Mutations in an antibody Fv directed at a Spo0A C-terminal domain protein

The target is a sporulation initiation factor Spo0A C-terminal domain-containing protein from Eubacteriales, with the sequence: MSMTTILETLRPFGITRCYKGFPLTVYAIHLAVMEEDRLEEITEKIYRETADHFGCKWTAVERNLRTVVSRAWQVNPDLLCRMAGYPLTAAPTASEFIEIIASYIIRSRQTS

The starting binder is an antibody Fv: VH: QVQLQESGPGLVKPSQTLSLTCSFSGFSLSIAAIAVGWIRQPSGKGLEWLAYIYSKDIKYYNPSLKSRLTISKDTSKNQVSLKITSVTAADTAVYFCARLVPYYYDYWGQGTLVTVSS VL: DIQMTQSTSSLSASVGDRVTITCRASQRIRELLAWYQQKPGKAVKLLIYYDSFLQSGVPSRFSGSGSGTDYTLTISSLQQEDFATYFCQQGLDNTITFGQGTKLEIK

Computed backbone of the complex, before any changes:
């Protein structure tokens, strides 16, 4: 699974290294992409492991992801809906966002 | 605390297979986001990436060397191994193992010198 | 493959100087750049990841910046222990390439 895929998926939402939470976001998405089963227990299998790696609290990981979701929804809500494969009437939760992005990347890998 | 240590033969004859082992502690390769990789440095030269491996046996090799490289792991022993077949003098280098997180090496071993000589 | 070029192979400086080391990629690498420090006989040490994030335990006098193809490592006030070789690294395509290194020497 290519780092290029994570970056290209995030770029249309304006999510780049300029966000303090960029490393946390990349790591969380990478976990979900490498092991899809983690999406069934996002707090325990993604947020806490990401937090452990960076030496912070899992709630800080979730808060940073909510900032990313807010940005993505502001910048390109139509693309986020297309990646989800269903209509979104409001910004998704942080957990839903991780699932949308990771599932999109996993499907894209199989067509490449 | 994260630590990695390389072990190797020191001296290998041309055309033989070079085998290296990385033993690590302070983390487990069962963590999906983490890989262990091998990098080498010929004397007075730069760094050349060789291979890395993740917990789910997902492997990546330097394309220019792929036909000669085999990377493998033993998760229960916290070890990652690299084999390089058909060695020549060009394979003489210090060999490092390092922990890969997305997408940089945050901890490295001290390196082990391998000399290919008759 | 993405080629990483450090145009300066050797640089002389004095303690207290501000030092800039440059790295150029053959194509855009999306700020996926790391900087490493290497001293003879020692393990390589990560300084900077994702272009501008400082690794834990690295002194704040080190900083990274850049975008597109051009990246720099800056040491704001050089210390005696900073004399070493510095490498950049890209990780964009699951392949990994390093710059050839810039040796920082005492003047």
């Amino acid at each position: 699974m290519s780092m290029t895929t994570i970056l290209e998926t995030l770029r249309p939402f304006g999510i780049t290294r300029c966000y303090k939470g960029f490393p946390l976001t990349v790591y969380a998405i990478h976990l979900a992409v490498m092991e899809e089963d983690r999406l069934e227990e996002i707090t325990e299998k993604i947020y806490r492991e990401t937090a452990d790696h960076f030496g912070c609290k899992w709630t800080a990981v979730e808060r940073n992801l909510r900032t990313v979701v807010s940005r993505a929804w502001q910048v390109n809500p139509d693309l986020l809906c297309r990646m989800a494969g269903y209509p979104l009437t409001a910004a998704p939760t942080a957990s839903e966002f991780i699932e949308i992005i990771a599932s999109y990347i996993i499907r894209s890998r199989q067509t490449s | 605390q994260v630590q990695l240590q390389e072990s190797g033969p020191g001296l290998v004859k041309p055309s033989q297979t070079l085998s290296l082992t990385c033993s690590f502690s302070g983390f487990s390769l069962s963590i999906a986001a983490i890989a262990v990789g091998w990098i080498r440095q010929p004397s007075g030269k730069g760094l050349e990436w060789l291979a890395y491996i993740y917990s789910k046996d997902i492997k990546y090799y330097n394309p220019s060397l792929k036909s000669r490289l085999t990377i493998s792991k033993d998760t229960s022993k916290n070890q990652v191994s690299l084999k390089i077949t058909s060695v020549t003098a060009a394979d003489t280098a210090v060999y490092f193992c390092a922990r890969l997180v997305p997408y940089y090496y945050d901890y490295w071993g001290q390196g082990t010198l391998v000399t290919v000589s008759s | 493959d993405i080629q990483m070029t450090q145009s300066t192979s050797s640089l002389s400086a004095s303690v207290g100087d501000r030092v800039t080391i440059t790295c150029r990629a053959s194509q855009r690498i999306r700020e996926l750049l790391a900087w490493y420090q290497q001293k003879p006989g020692k393990a390589v040490k990560l300084l900077i990841y994702y272009d501008s994030f400082l690794q834990s335990g690295v002194p704040s006098r080190f900083s990274g910046s850049g975008s597109g193809t051009d990246y720099t490592l800056t040491i704001s006030s050089l210390q005696q222990e900073d004399f070493a070789t510095y490498f950049c690294q890209q990780g964009l395509d699951n392949t990994i390439t390093f710059g050839q290194g810039t040796k920082l020497e005492i003047k």

Numbering is sequential along each chain shown. Binder residues are labelled VH or VL, and unlabelled residues belong to the target. All structures and binding outcomes here come from computation rather than measurement.

The site combines a largely nonpolar helical surface, including Leu7, Phe22, Pro23, Tyr27 and Leu31, with charged residues such as Glu8, Arg11, Arg17 and Glu35. In the starting model, VH covers Tyr27, His30, Leu31 and Met34, while VL meets the N-terminal segment and the stretch from Arg17 to Pro23. Each round mutates the reference, the best design so far, and is compared with it.

Round 1 combines VH Y103H and Y104K in CDR-H3, and predicted binding is reduced. In the reference, VH Tyr103 rests against Met3 and VH Tyr104 grazes His53. The variant cannot be placed reliably on the target. Exchanging two tyrosines for more polar side chains may cost packing or alter the loop, but neither mutation can be singled out.

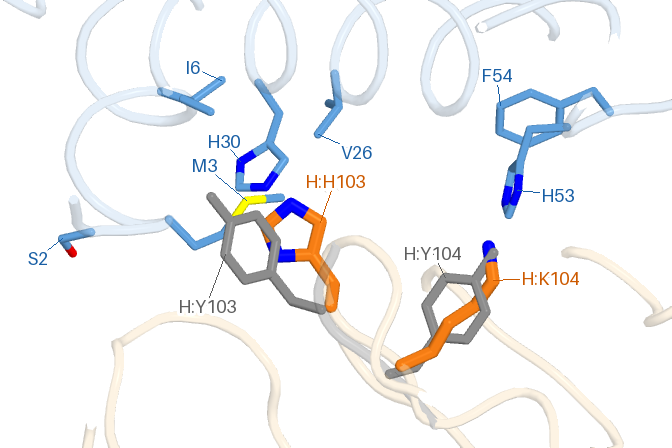
VH Y103H and Y104K overlaid on the reference pose near Met3 and His53, with old side chains gray, new ones orange and target residues blue. In every panel, a dashed line is a polar contact in that particular model; the text follows the consensus of the predictions, so the two can differ.

Round 2 tests VL D93T in CDR-L3, which reduces predicted binding. VL Asp93 forms a hydrogen bond with Thr4, whereas the threonine variant yields no dependable complex. In this setting the carboxylate may be a better acceptor than the neutral hydroxyl that replaces it.

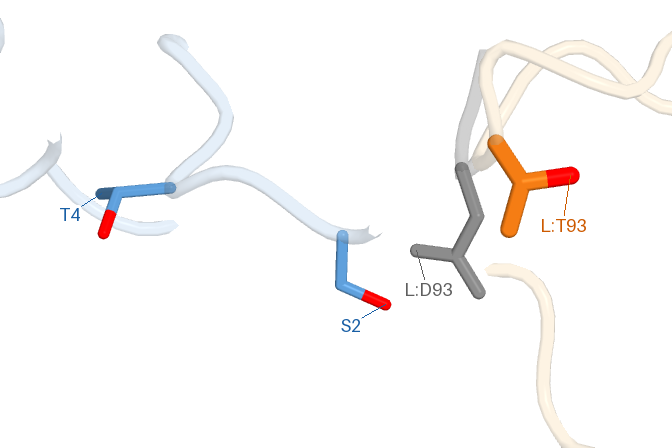
VL D93T beside target Ser2 and Thr4.

With VL L92F in round 3, predicted binding is reduced. VL Leu92, also in CDR-L3, lies against Thr4. A rigid aromatic ring may fit here less easily than leucine, although the variant's position is too uncertain to show a clash. The starting design remains the reference.

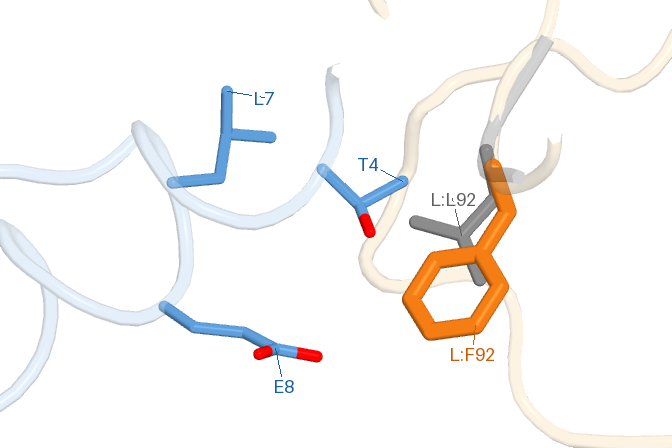
VL L92F with target Thr4, Leu7 and Glu8.

Round 4 pairs VL R30S in CDR-L1 with VL D51V in CDR-L2, and predicted binding is improved. VL Arg30 packs against Leu7 and Glu8 and forms a salt bridge with the latter, but it also brings positive charge close to Arg11. VL Ser30 hydrogen-bonds to Glu8 without that repulsion. VL Val51 keeps the aspartate's packing against Arg17 while giving up its salt bridge.

Elsewhere, VH Ala33 gains contact with His30 and VH Val101 with Tyr27. VH Pro102 trades Tyr27 for Met3, against which VH Tyr103 and VL Tyr50 no longer pack. Relief of repulsion may outweigh the lost salt bridges, but the two mutations are not tested apart. Both are carried into the new reference.

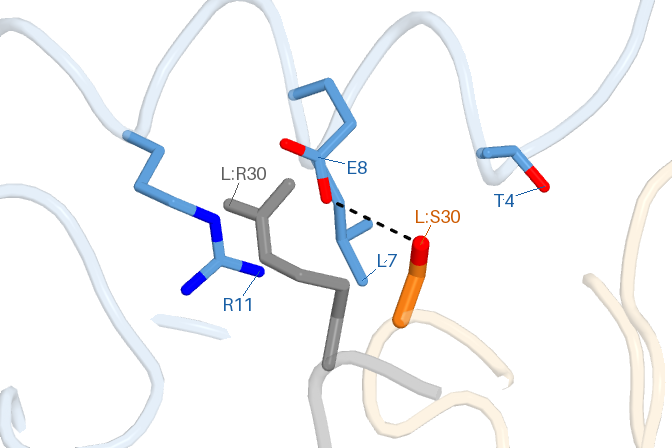
VL R30S with target Leu7, Glu8 and Arg11.

In round 5, VH Y103K greatly reduces predicted binding. VH Tyr103 only brushes Met3 in this reference, and the lysine variant has no trustworthy docking arrangement. So slight a contact does not explain so large a loss; the ring may help to shape CDR-H3.

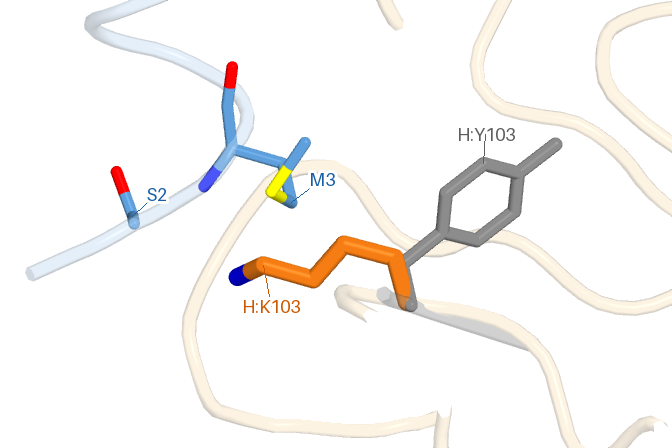
VH Y103K superimposed on the reference pose near target Ser2 and Met3.

Round 6 introduces VH D106E, leaving predicted binding essentially unchanged. VH Asp106 in CDR-H3 scarcely reaches His53, while the longer glutamate makes a hydrogen bond to it. Such a bond may do little more than repay the cost of displacing water and ordering a side chain. The reference keeps aspartate.

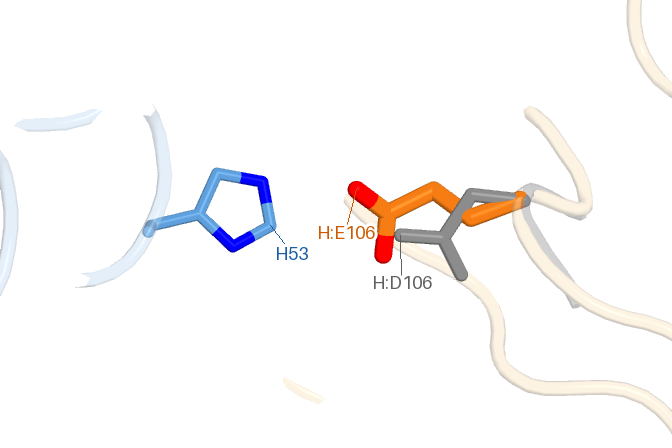
VH D106E next to target His53.

Round 7 makes the CDR-L1 mutation VL L32G, and predicted binding is greatly improved. VL Leu32 contacts Met3, Thr4 and Leu7, whereas glycine only skims Leu7. Across the interface, VH Ala33 replaces its packing against His30 with a backbone hydrogen bond, VH Tyr54 gains His30 and VH Pro102 regains Tyr27. VH Val101 loses its packing against Tyr27 and His53.

Since the mutation removes local contacts, its benefit is probably indirect. Less bulk, or the backbone freedom of glycine, may let both domains settle more favorably on the target. This variant becomes the reference.

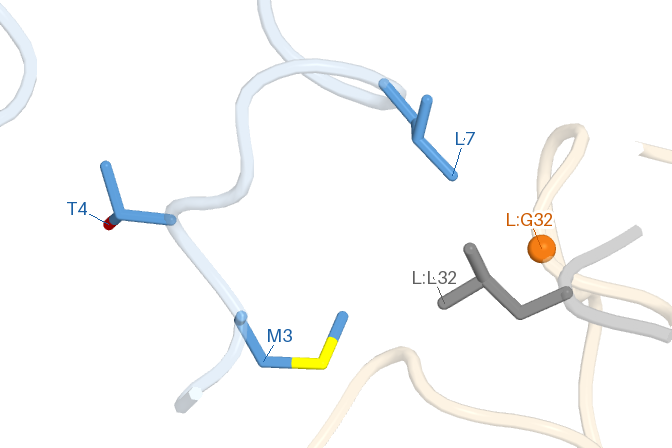
VL L32G with target Met3, Thr4 and Leu7.

For VL V51W in round 8, predicted binding is sharply reduced. Valine and tryptophan both lie against Arg17, but in the variant VL Glu31 loses its salt bridge to Arg17 and its packing against Arg17 and Phe22. The large indole appears to keep its own contact at the expense of a neighboring loop.

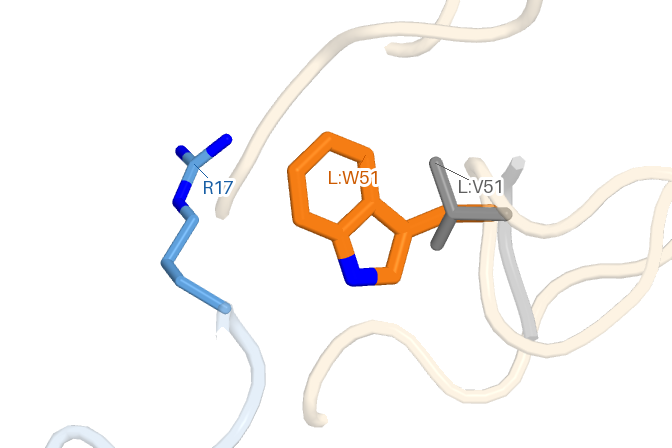
VL V51W beside target Arg17.

Round 9 combines VH A33D and D106S, with a large reduction in predicted binding. VH Ala33 in CDR-H1 sits against Tyr27 and Leu31 and bonds through its backbone to His30, while VH Asp106 has only marginal contact with His53. No reliable complex emerges for the variant. Burying a carboxylate where a methyl group meets nonpolar surface is a plausible cause, although the serine may contribute.

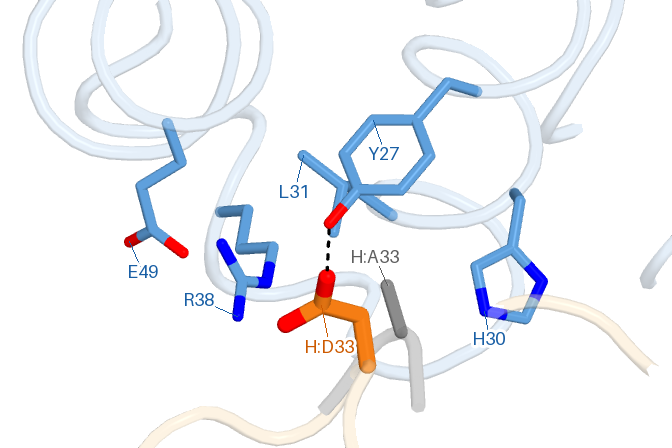
VH A33D with target Tyr27, His30 and Leu31.

VL F53R and L92Y together, in round 10, strongly reduce predicted binding. VL Phe53 in CDR-L2 lies across Arg17, Lys20, Phe22 and Pro23. Arginine hydrogen-bonds to the backbone of Arg17, Tyr19 and Lys20 but retains packing only against Lys20 and Pro23. VL Tyr92 meets Glu8 whereas the leucine meets Thr5, and VL Tyr50 loses Leu7. The new bonds apparently do not compensate for lost nonpolar packing, even though VL Arg28 is no longer close to the like charge of Arg11. Either mutation could be responsible.

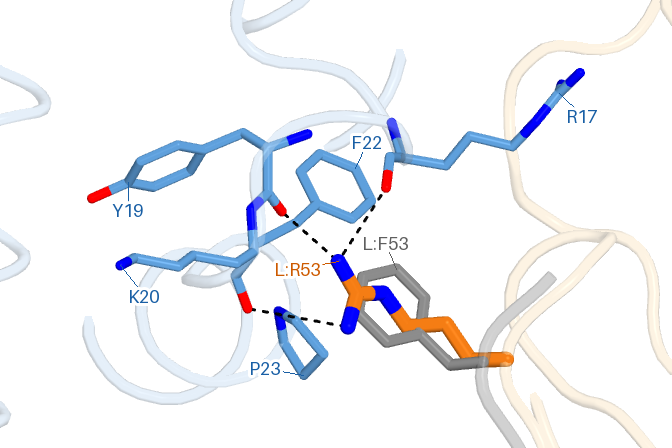
VL F53R among target Arg17, Tyr19, Lys20, Phe22 and Pro23.

Round 11 couples VL F53R with VL N94I, and predicted binding is greatly reduced. The Fv adopts a different pose, in which VL Arg53 bonds to the backbone of Ile106 instead of covering the patch around Pro23. Neither asparagine nor isoleucine at VL position 94 makes a lasting target contact. Two poor variants sharing F53R suggest that the phenyl ring matters, though neither isolates it.

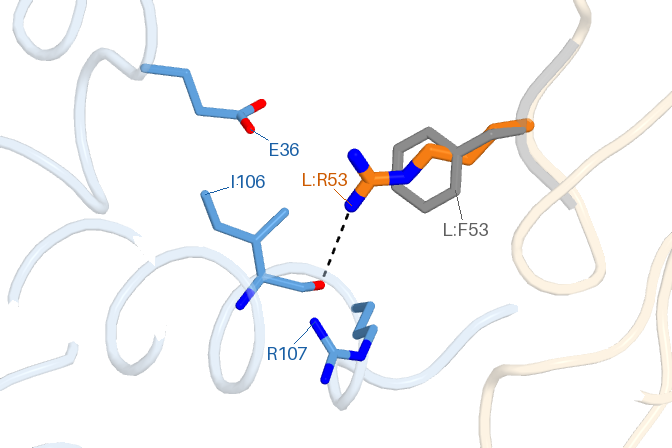
VL F53R near target Glu36, Ile106 and Arg107, with the reference binder overlaid on the variant's pose.

Round 12 applies VL D93T to the current reference, and predicted binding is about the same. Aspartate and threonine each make only glancing contact with Ser2. The hydrogen bond to Thr4 at stake in round 2 is absent from this reference, which may explain why the same mutation now costs little. It is not carried forward.

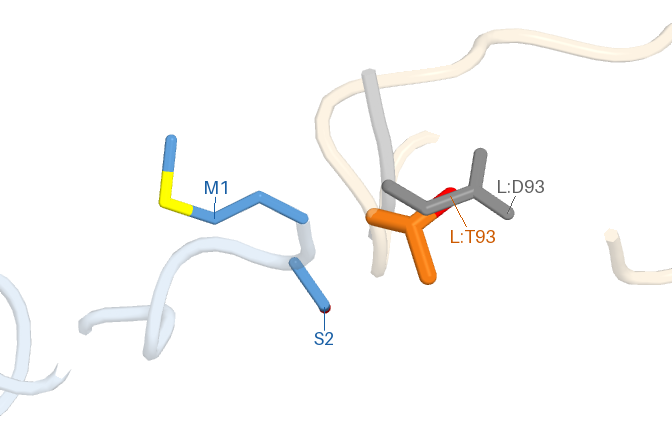
VL D93T beside target Met1 and Ser2.

With VH A32Y and Y103K in round 13, predicted binding is severely reduced. VH Ala32 touches Glu35, and VH Tyr103 now nestles among Thr5, Leu7 and Val26, with a hydrogen bond to the backbone of Ile6. The variant's placement is unresolved. Lysine would put a charge into this largely nonpolar setting, and its effect in round 5 makes it the likelier cause. The effect of VH A32Y alone is unknown.

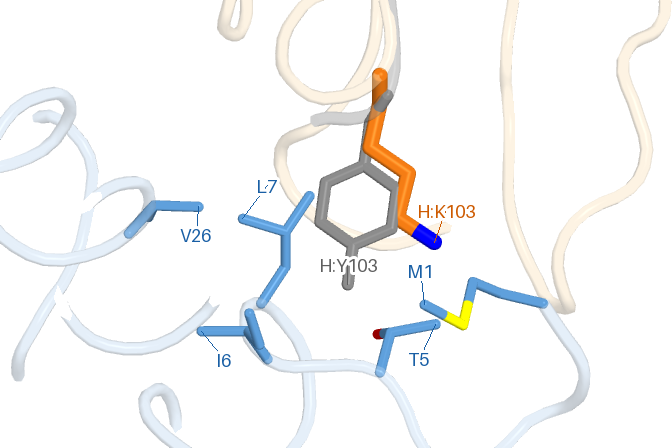
VH Y103K laid over the reference pose with target Thr5, Ile6, Leu7 and Val26.

Round 14 tests VL S30K, and predicted binding is reduced. VL Ser30 fits against Leu7 and Glu8, bonding to Glu8 through both backbone and side chain. Lysine retains only the packing against Glu8. VL Glu31 also loses Thr16, while VL Arg28 is no longer near Arg11. A small hydrogen-bonding residue seems to suit this spot better than a long cation, consistent with round 4.

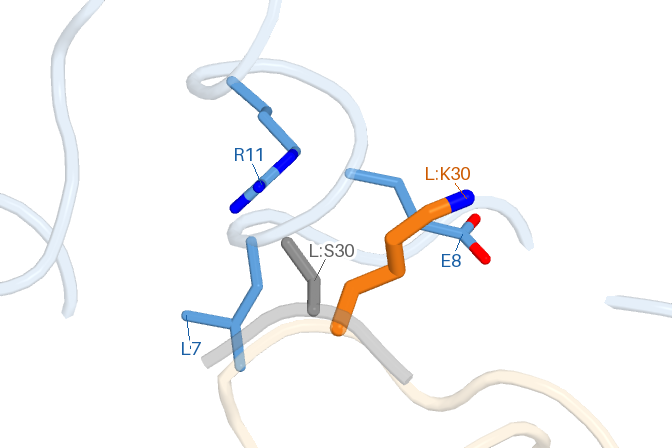
VL S30K with target Leu7, Glu8 and Arg11.

In round 15, VH P102R with VL D93L greatly reduces predicted binding. VH Pro102 rests against Tyr27 and His30, VL Asp93 hardly reaches Ser2, and the variant gives no convincing bound structure. Because VL position 93 tolerates threonine in this reference, suspicion falls on replacing the compact, loop-constraining proline with arginine. A contribution from the leucine cannot be excluded.

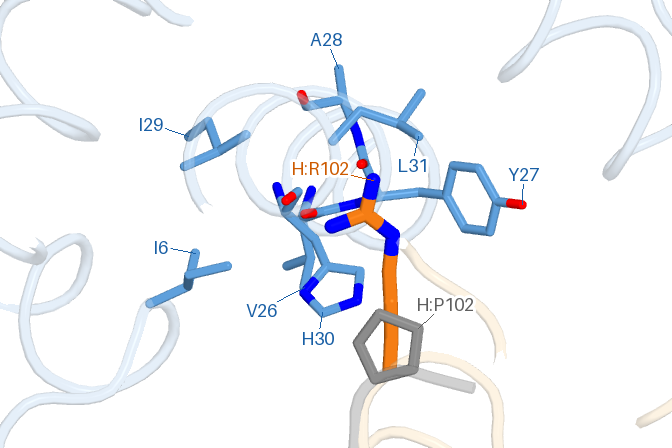
VH P102R superimposed on the reference pose near target Val26, Tyr27 and His30.

Round 16 joins VL Q27I and E31W in CDR-L1, and predicted binding is reduced. VL position 27 has no persistent target contact with either side chain. VL Glu31 forms salt bridges with Arg11 and Arg17 and lies against Thr16, Arg17 and Phe22. Tryptophan contacts Ile15, Thr16 and Phe22 but cannot pair with the charges, and VL Tyr50 loses Leu7. The missing salt bridges are the likeliest explanation, although the mutations are not separated.

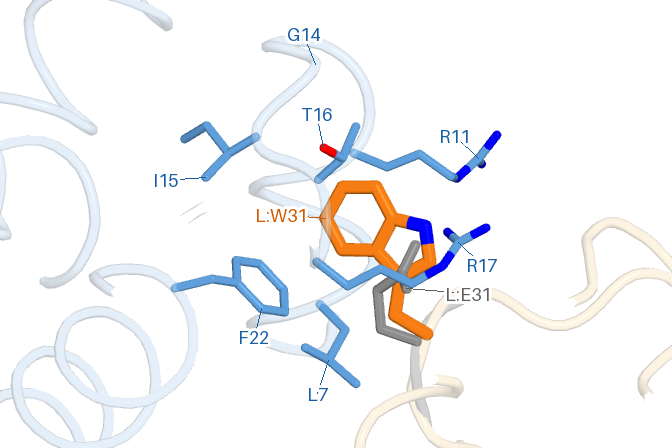
VL E31W with target Arg11, Ile15, Thr16, Arg17 and Phe22.

The best design is the round 7 reference, carrying VL R30S, L32G and D51V with VH unaltered. Its predicted binding is greatly improved over the start, and its interface is modelled with moderate confidence.

Its sequence is: VH: QVQLQESGPGLVKPSQTLSLTCSFSGFSLSIAAIAVGWIRQPSGKGLEWLAYIYSKDIKYYNPSLKSRLTISKDTSKNQVSLKITSVTAADTAVYFCARLVPYYYDYWGQGTLVTVSS VL: DIQMTQSTSSLSASVGDRVTITCRASQRISEGLAWYQQKPGKAVKLLIYYVSFLQSGVPSRFSGSGSGTDYTLTISSLQQEDFATYFCQQGLDNTITFGQGTKLEIK

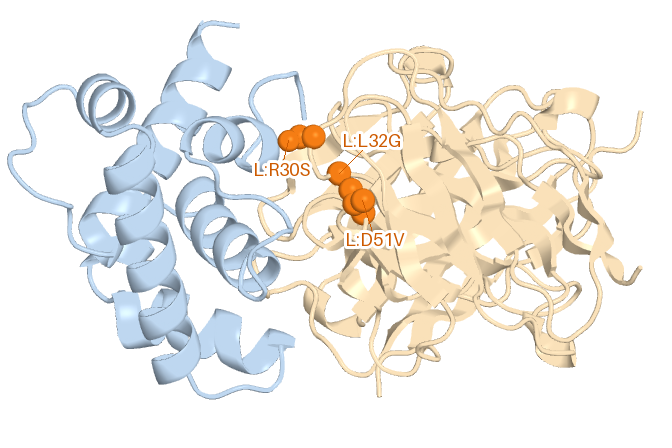
The whole final complex, with the target pale blue, the binder pale orange and the side chains that differ from the start as orange spheres.

Against this target, the predictions favor compact residues at VH Ala33 and VH Pro102 along the helix bearing Tyr27, His30 and Leu31, with VH Tyr54 against His30 and Met34 and VH Lys56 paired with Glu35. Aromatic side chains cover the neighboring surface: VH Tyr103 and VL Tyr50 at Leu7 and Val26, and VL Phe53 at Phe22 and Pro23. In CDR-L1 they favor a small hydrogen-bond donor at VL position 30 for Glu8, an acid at 31 for Arg11 and Arg17, and glycine at 32, the clearest single gain in predicted binding.

The predictions disfavor a bulky ring at VL position 51 and lysine at VL position 30 or VH position 103, and they prefer leucine to an aromatic residue at VL position 92. On the weaker evidence of paired mutations, they also argue against charged side chains at VH positions 33 and 102 and VL position 53, where the modelled interface relies on close nonpolar packing.